# Fitting a helical minibinder to a bacterial RNA-binding protein

How can a small protein cover a mostly helical surface that mixes oily side chains with charged ones? Burying nonpolar groups is generally favorable, but polar groups taken out of water need new partners. Here the surface belongs to an RNA-binding protein, or one domain of it, from the Bacteroidota/Chlorobiota group.

Target sequence: MVSGSYKSPQPLKEVFNNLISGLGWEELVKQERVPELWKEIVGDRIAEKAGYVRFENGILFIRVDSSVWRSELFLRKESFKNEINKRYGSKIVDEIVIR

Starting 88-residue binder: SSKNRSRLEELKAKLFRKLSAIREKLKEIVGDSGDDDDDDEEDEAEELFSKVEKLVAKGFDKAPEIVKAFVKLKDAANKIAEKVAEEQ

Co-folded model of the target and the binder:
């Protein structure tokens, strides 16, 4: 109907998103979110094996001291990339580097 | 350098106004549901508002720390909004 719309402010998530965009914080937010998503995907047990997880400019960096675990995670790289992008809602991960 | 300071002051003012708007919107979402009993989630959100405001007042030199606190605030605020929507 006609009434009510003019009194409905923006949804809370839009207000947050507009603020992030207006401050230019999109990359910093991705740097916080993408490692969280990877850790959710692999679970706590596997996330503990990573000594370092960081996202920057389309690249997710993962450091693992164990060569066996490094090889295992390397075989799953494309799966991780696809699942992170799916959960985030757009293609933000271009490459995963495991060292 | 003075040009950079003027820009930073504008960003601070803009951020404080937007944080105030978000705090007010959250109060609107919650305010009709009665209140006041045991809303630990609201207390947590207010702590996060204060943390973001204090970090911003110190300056944007440490933007990653501000963003970390801001993301936690965003998650807390959205959790409250989702809980209220489920109860309706």
């Amino acid at each position: 109907m006609v009434s009510g719309s003019y009194k409905s402010p923006q949804p809370l998530k839009e207000v947050f998103n507009n603020l992030i965009s207006g401050l230019g914080w999109e990359e910093l937010v991705k740097q916080e979110r993408v490692p969280e998503l990877w850790k959710e995907i692999v679970g706590d047990r596997i996330a503990e094996k990573a000594g370092y997880v960081r996202f920057e400019n389309g690249i997710l960096f993962i450091r693992v001291d164990s060569s066996v675990w490094r090889s295992e995670l390397f075989l799953r790289k494309e799966s991780f990339k696809n699942e992170i992008n799916k959960r985030y809602g757009s293609k933000i991960v271009d490459e995963i580097v495991i060292r | 350098s003075s040009k950079n300071r003027s820009r930073l002051e504008e960003l601070k003012a803009k951020l404080f106004r937007k944080l105030s708007a978000i705090r007010e919107k959250l109060k609107e979402i919650v305010g009709d549901s009665g209140d006041d009993d045991d809303d630990d989630e609201e207390d947590e959100a207010e702590e996060l508002f204060s943390k973001v405001e204090k970090l911003v007042a110190k300056g944007f030199d440490k933007a990653p720390e501000i963003v970390k606190a801001f993301v936690k605030l965003k998650d807390a605020a959205n959790k409250i909004a989702e809980k209220v929507a489920e109860e309706q």

All structures, and all gains or losses in binding, are computed rather than measured. Each design is compared with the parent sequence, the best one so far. Substitutions are always in the binder.

## L15S

Q: Binder L15, in helix 1, rests against target L19 and W25. Is L15S deleterious to binding?

A: Yes, it is predicted to be, and the variant cannot be placed reliably on the target. Small, polar serine probably leaves two greasy side chains poorly covered. The parent stays.

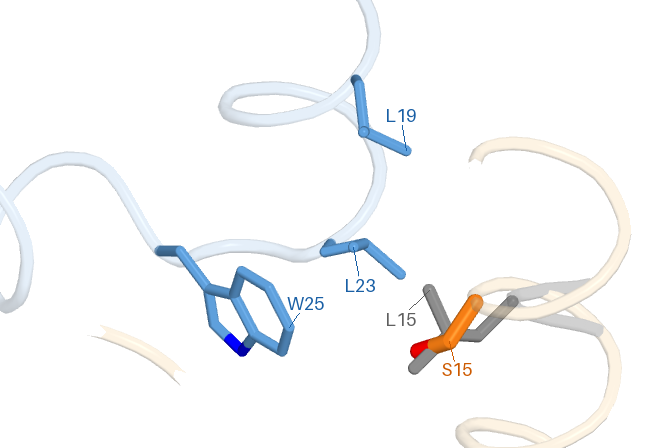
L15S beside target L19, L23 and W25, with the old side chain gray, the new one orange and target residues blue. These views use one predicted model apiece and draw its polar contacts as dashes; the description keeps to bonds found in a majority of the models.

## F70S

Q: Binder F70, in helix 3, contacts target F16, L19, I20 and W25. How does the F70S variant bind compared with the parent sequence?

A: More weakly, by prediction, with no trustworthy binding geometry. Removing the ring likely leaves a hollow in this hydrophobic cluster. Phenylalanine stays.

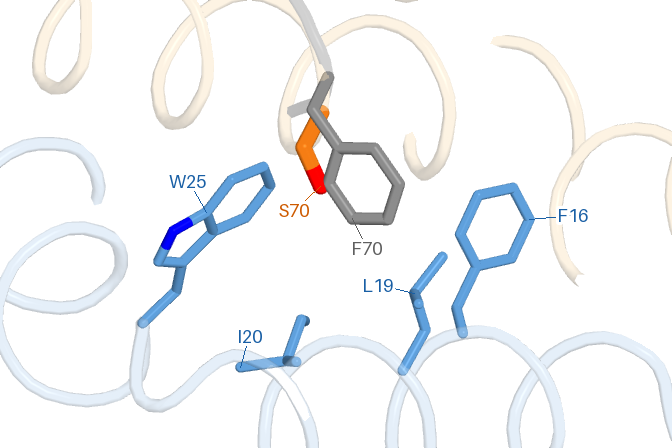
F70S laid onto the parent's pose, with target F16, L19, I20 and W25.

## V67I/K68R/F70H

Q: In helix 3, V67 meets target W25, L28 and V29, K68 meets target E32, and F70 sits in its hydrophobic cluster. Could you tell me whether V67I/K68R/F70H tends to improve or spoil binding?

A: It tends to spoil predicted binding, leaving the pose uncertain, and is dropped. Polar histidine in oily surroundings is a plausible cause, though the other substitutions may contribute.

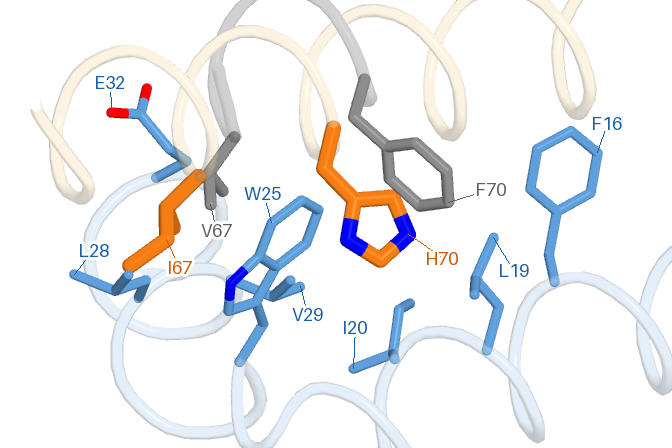
F70H and V67I laid onto the parent's pose, with target F16, L19, I20, W25, L28, V29 and E32.

## I29K

Q: Binder I29, in helix 1, only grazes target L12. Would I29K make the binder behave any differently?

A: Yes, it is expected to bind more weakly, and no dependable pose emerges. So faint a contact hardly explains this, although isoleucine may help support the binder's own fold. The parent is kept.

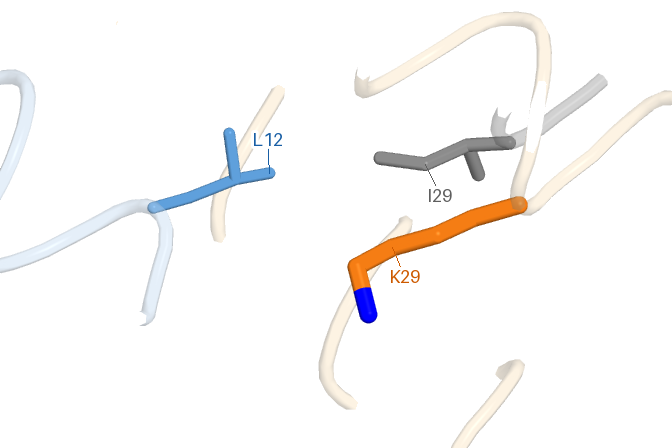
I29K beside target L12.

## I29M/K68R/L73I

Q: Binder I29 brushes target L12, while K68 and L73 in helix 3 touch target E32 and F16, respectively. With I29M/K68R/L73I, does binding drop?

A: Yes, modelled binding drops, and the arrangement of the complex is unclear. Each substitution preserves chemical class, so shape may matter, but none can be singled out. None is kept.

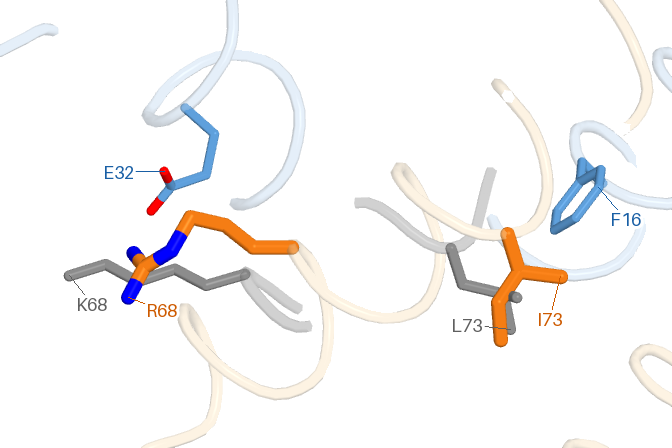
K68R and L73I laid onto the parent's pose, with target F16 and E32.

## A63L

Q: Binder A63, in helix 3, just reaches target L28. Is A63L deleterious to binding?

A: No, it is predicted to be highly advantageous. Leucine settles against target W25 and L28. The longer side chain probably covers nonpolar surface that alanine's methyl group leaves exposed. This design becomes the parent sequence.

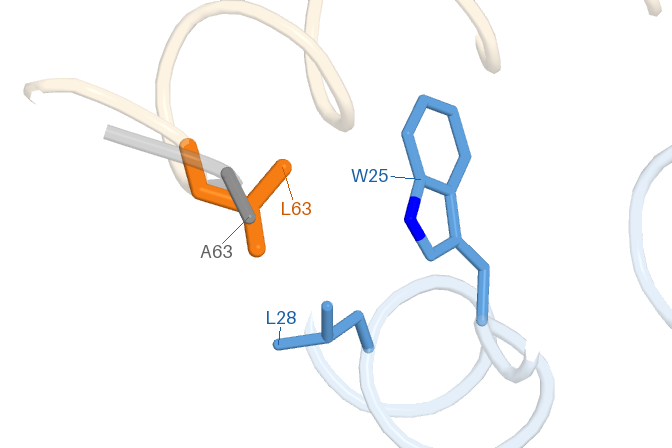
A63L beside target W25 and L28.

## L11R/K74Q

Q: Binder L11, in helix 1, skims target L23. K74, in helix 3, lies against target F16 and I20, and in the starting design sits near the like-charged target R33. How does L11R/K74Q compare with the parent?

A: It is modelled to bind more tightly. Q74 keeps the contact with target F16 and hydrogen-bonds to target R33. Binder R11 finds no lasting partner, and binder L73 loses its hold on target F16. Replacing a positive charge with a hydrogen-bond acceptor near arginine plausibly helps, though K74Q is not tested alone. Both substitutions carry forward.

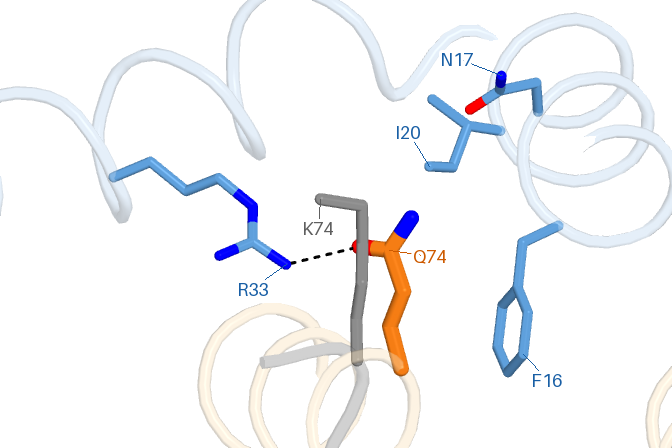
K74Q with target F16, N17, I20 and R33.

## K14F/E41M

Q: Binder K14, in helix 1, lightly touches target G22, and E41, in helix 2, has no stable target contact. Does K14F/E41M tend to improve or spoil binding?

A: It seems to do neither in the prediction. F14 covers target L19 and L23, while M41 stays out of contact. However, binder L15 loses target L23 and W25, and binder I29 loses target L12, which may cancel the gain. The parent stands.

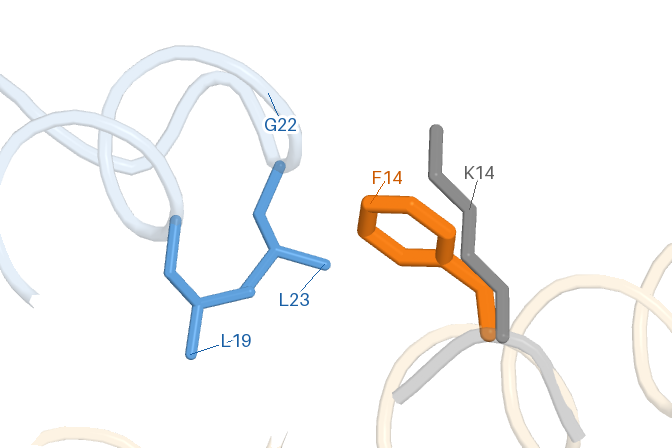
K14F with target L19, G22 and L23.

## I22M/K25E/F70N

Q: In helix 1, binder I22 touches target V15 and F16, and K25 lies along target P11 and L12 while hydrogen-bonding to the target's Q10 backbone. F70 occupies its hydrophobic cluster. Would I22M/K25E/F70N change binding?

A: Yes, predicted binding is far weaker, with no credible pose. Asparagine likely suits the cluster poorly, and glutamate cannot donate lysine's hydrogen bond, but the individual effects are unresolved. The design is discarded.

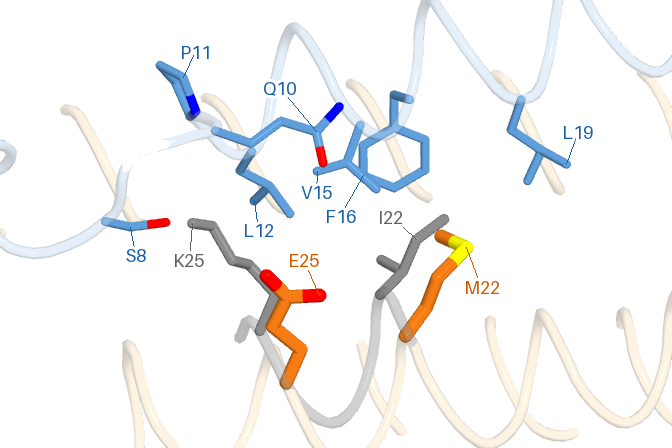
I22M and K25E laid onto the parent's pose, with target Q10, P11, L12, V15 and F16 among the residues drawn.

## K14F/K25Y/V56A

Q: Binder K14 grazes target G22, K25 contacts target Q10, P11 and L12, and V56, in helix 2, has no regular target partner. Does binding drop with K14F/K25Y/V56A?

A: No, computed binding climbs. F14 covers target L19, G22 and L23. Y25 gives up the backbone hydrogen bond but meets target V2, P11 and L12, while A56 makes no steady contact. Binder R11 now leans on target L23 and hydrogen-bonds to its backbone, and binder loop residue F60 reaches target W25, although binder I29 loses target L12.

Broader nonpolar coverage is a likely reason. K14F brings no net gain when paired with E41M, so it may depend on its companions or contribute little. All three substitutions enter the parent sequence.

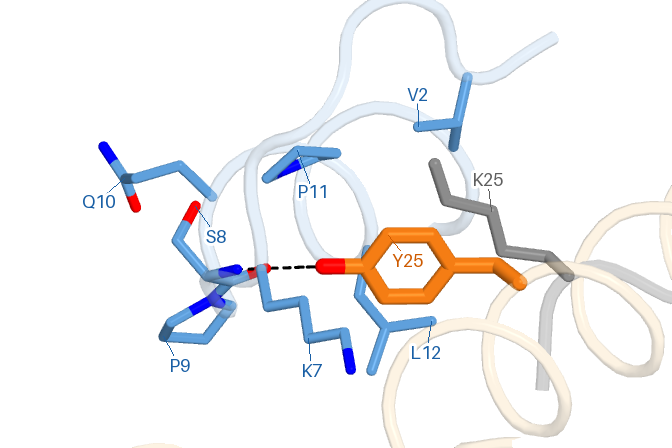
K25Y with target V2, P11, L12 and nearby residues.

## R11Y/L19I/L73V

Q: Binder R11 touches target L23 and hydrogen-bonds to its backbone. Binder L19, in helix 1, brushes the target's own L19, and binder L73 brushes target F16. Is R11Y/L19I/L73V deleterious?

A: Yes, according to the prediction. Y11 still touches target L23, but without the hydrogen bond. Binder I19 has no persistent contact, V73 rests on target F16, and binder F60 loses target W25. The missing bond may matter, as may the lower helix propensity of isoleucine and valine. The parent is retained.

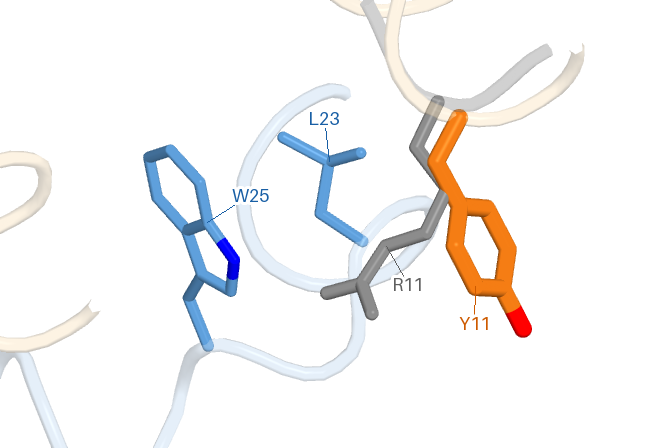
R11Y with target L23 and W25.

## F49I/F70L

Q: Binder F49, in helix 2, has no consistent target contact, whereas F70 touches target F16, L19, I20 and W25. How does F49I/F70L bind compared with the parent?

A: About as the parent does, in the model. L70 keeps target F16, L19 and W25 but not I20, and I49 remains off the interface. Binder L73 gains target F16 and binder A77 gains target L12, while binder L15 loses target W25. Position 70 appears to need hydrophobic bulk more than an aromatic ring. The parent is unchanged.

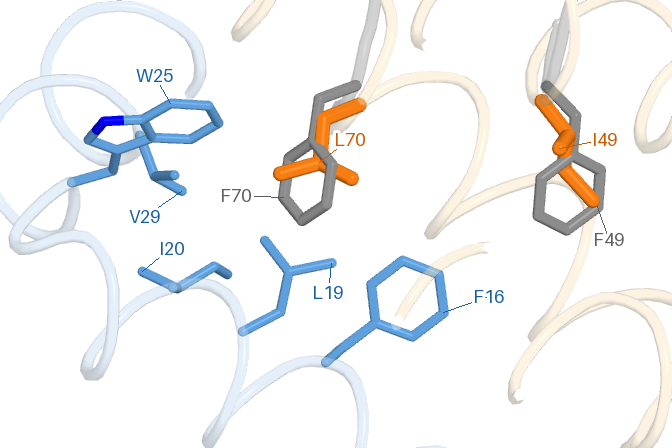
F70L and F49I, with target F16, L19, I20, W25 and V29.

## E10R

Q: Binder E10, in helix 1, does not steadily engage the target. Could you say whether E10R tends to improve or spoil binding?

A: It is expected to do neither. Arginine also lacks a partner, so the charge reversal probably goes unfelt at the interface. Glutamate stays.

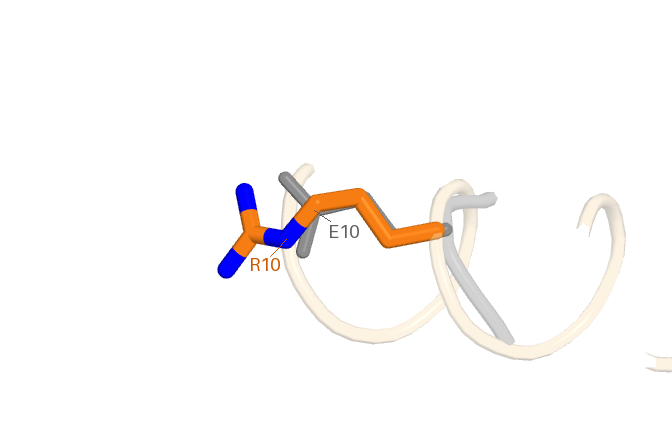
E10R, with no target residue close enough to draw.

## Y25W/L26K/P64V

Q: Binder Y25 contacts target V2, P11 and L12, its neighbor L26 skims target L12, and P64, in helix 3, has no stable contact. Would Y25W/L26K/P64V bind any differently?

A: Yes, much more weakly, the prediction indicates. The binder's new tryptophan retains only target L12, K26 has no lasting contact, and V64 grazes target E32. Binder A77 gains target L12. The larger ring may fit poorly, or lysine may disturb the binder's packing, and this design cannot distinguish the two. It is set aside.

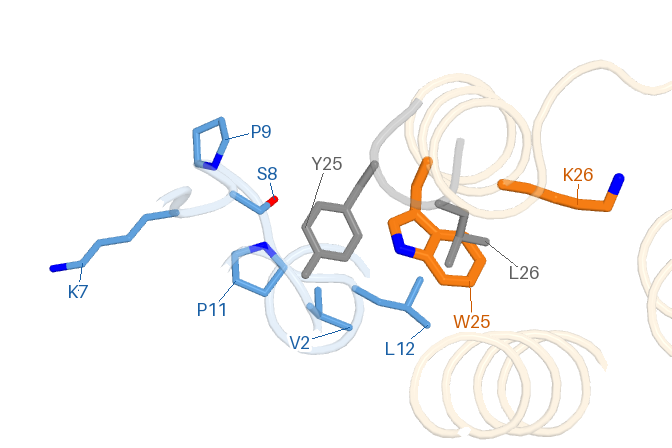
Y25W and L26K with target V2, P11, L12 and nearby residues.

## A77S

Q: Binder A77, in helix 3, sits against target F16. Does binding drop with A77S?

A: No, predicted binding holds steady. Serine preserves that contact, probably because it is nearly as small, although binder F60 loses target W25. Alanine is kept.

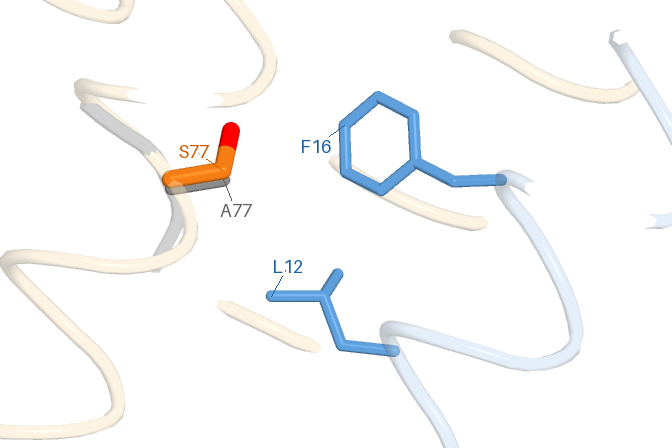
A77S with target L12 and F16.

## E28G/L63K/P64L

Q: Binder L63 contacts target W25 and L28, while binder E28, in helix 1, and P64 have no regular partners. Is E28G/L63K/P64L deleterious?

A: No, it is computed to be neutral. K63 keeps target L28 but loses target W25, L64 brushes target L28 and E32, and G28 has no steady contact. Lysine's hydrocarbon stem may partly stand in for leucine, perhaps helped by L64. The parent stays.

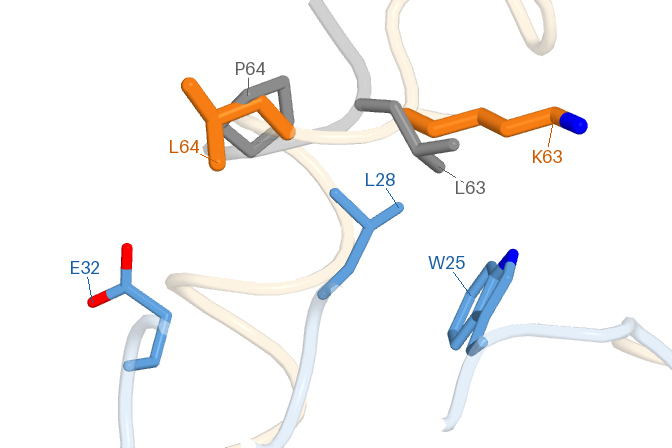
L63K and P64L with target W25, L28 and E32.

## D75T

Q: Binder D75, in helix 3, forms a salt bridge with target R33. How does D75T bind compared with the parent?

A: More weakly, by prediction. Threonine hydrogen-bonds to target R33, binder F70 gains target V29, and binder F60 loses target W25. A neutral hydroxyl probably cannot replace the attraction of opposite charges. Aspartate stays.

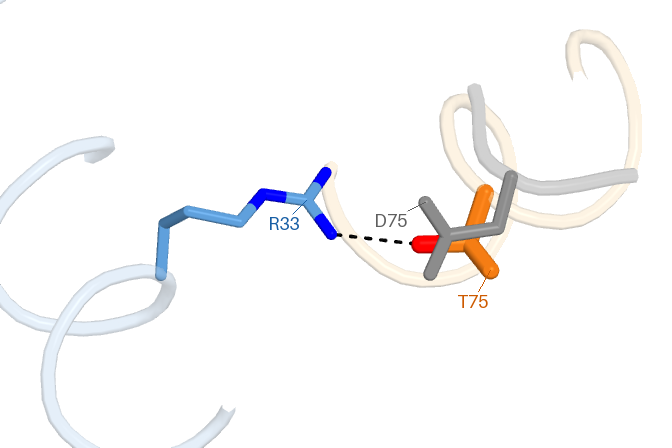
D75T beside target R33.

## What does this target want from a binder?

The best design carries L11R/K14F/K25Y/V56A/A63L/K74Q. Its predicted binding is far better than that of the starting design, and its interface is modelled with confidence.

Final sequence: SSKNRSRLEERKAFLFRKLSAIREYLKEIVGDSGDDDDDDEEDEAEELFSKVEKLAAKGFDKLPEIVKAFVKLQDAANKIAEKVAEEQ

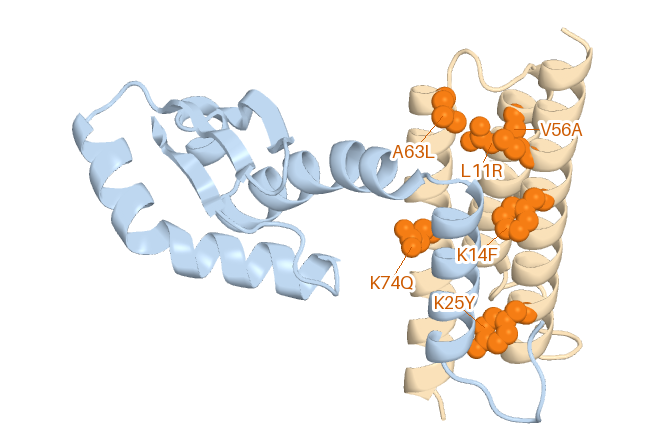
The whole final complex, with the target pale blue, the binder pale orange and side chains that differ from the start as orange spheres.

The predictions favor hydrophobic coverage of target F16, L19, W25 and L28 by helices 1 and 3. That means leucine at binder position 15, phenylalanine or possibly leucine at 70, and more reach than alanine offers at 63. Binder I22, I66 and V67 add nonpolar contacts, and either alanine or serine fits at 77. F14, Y25 and R11 extend the interface, though their separate contributions are unknown.

Around target R33, the predictions favor a negative charge at binder position 75 and, less certainly, glutamine in place of lysine at 74. They argue against small or polar residues at 15 and 70, losing the salt bridge at 75, and lysine at 29, even though that position has little contact with the target.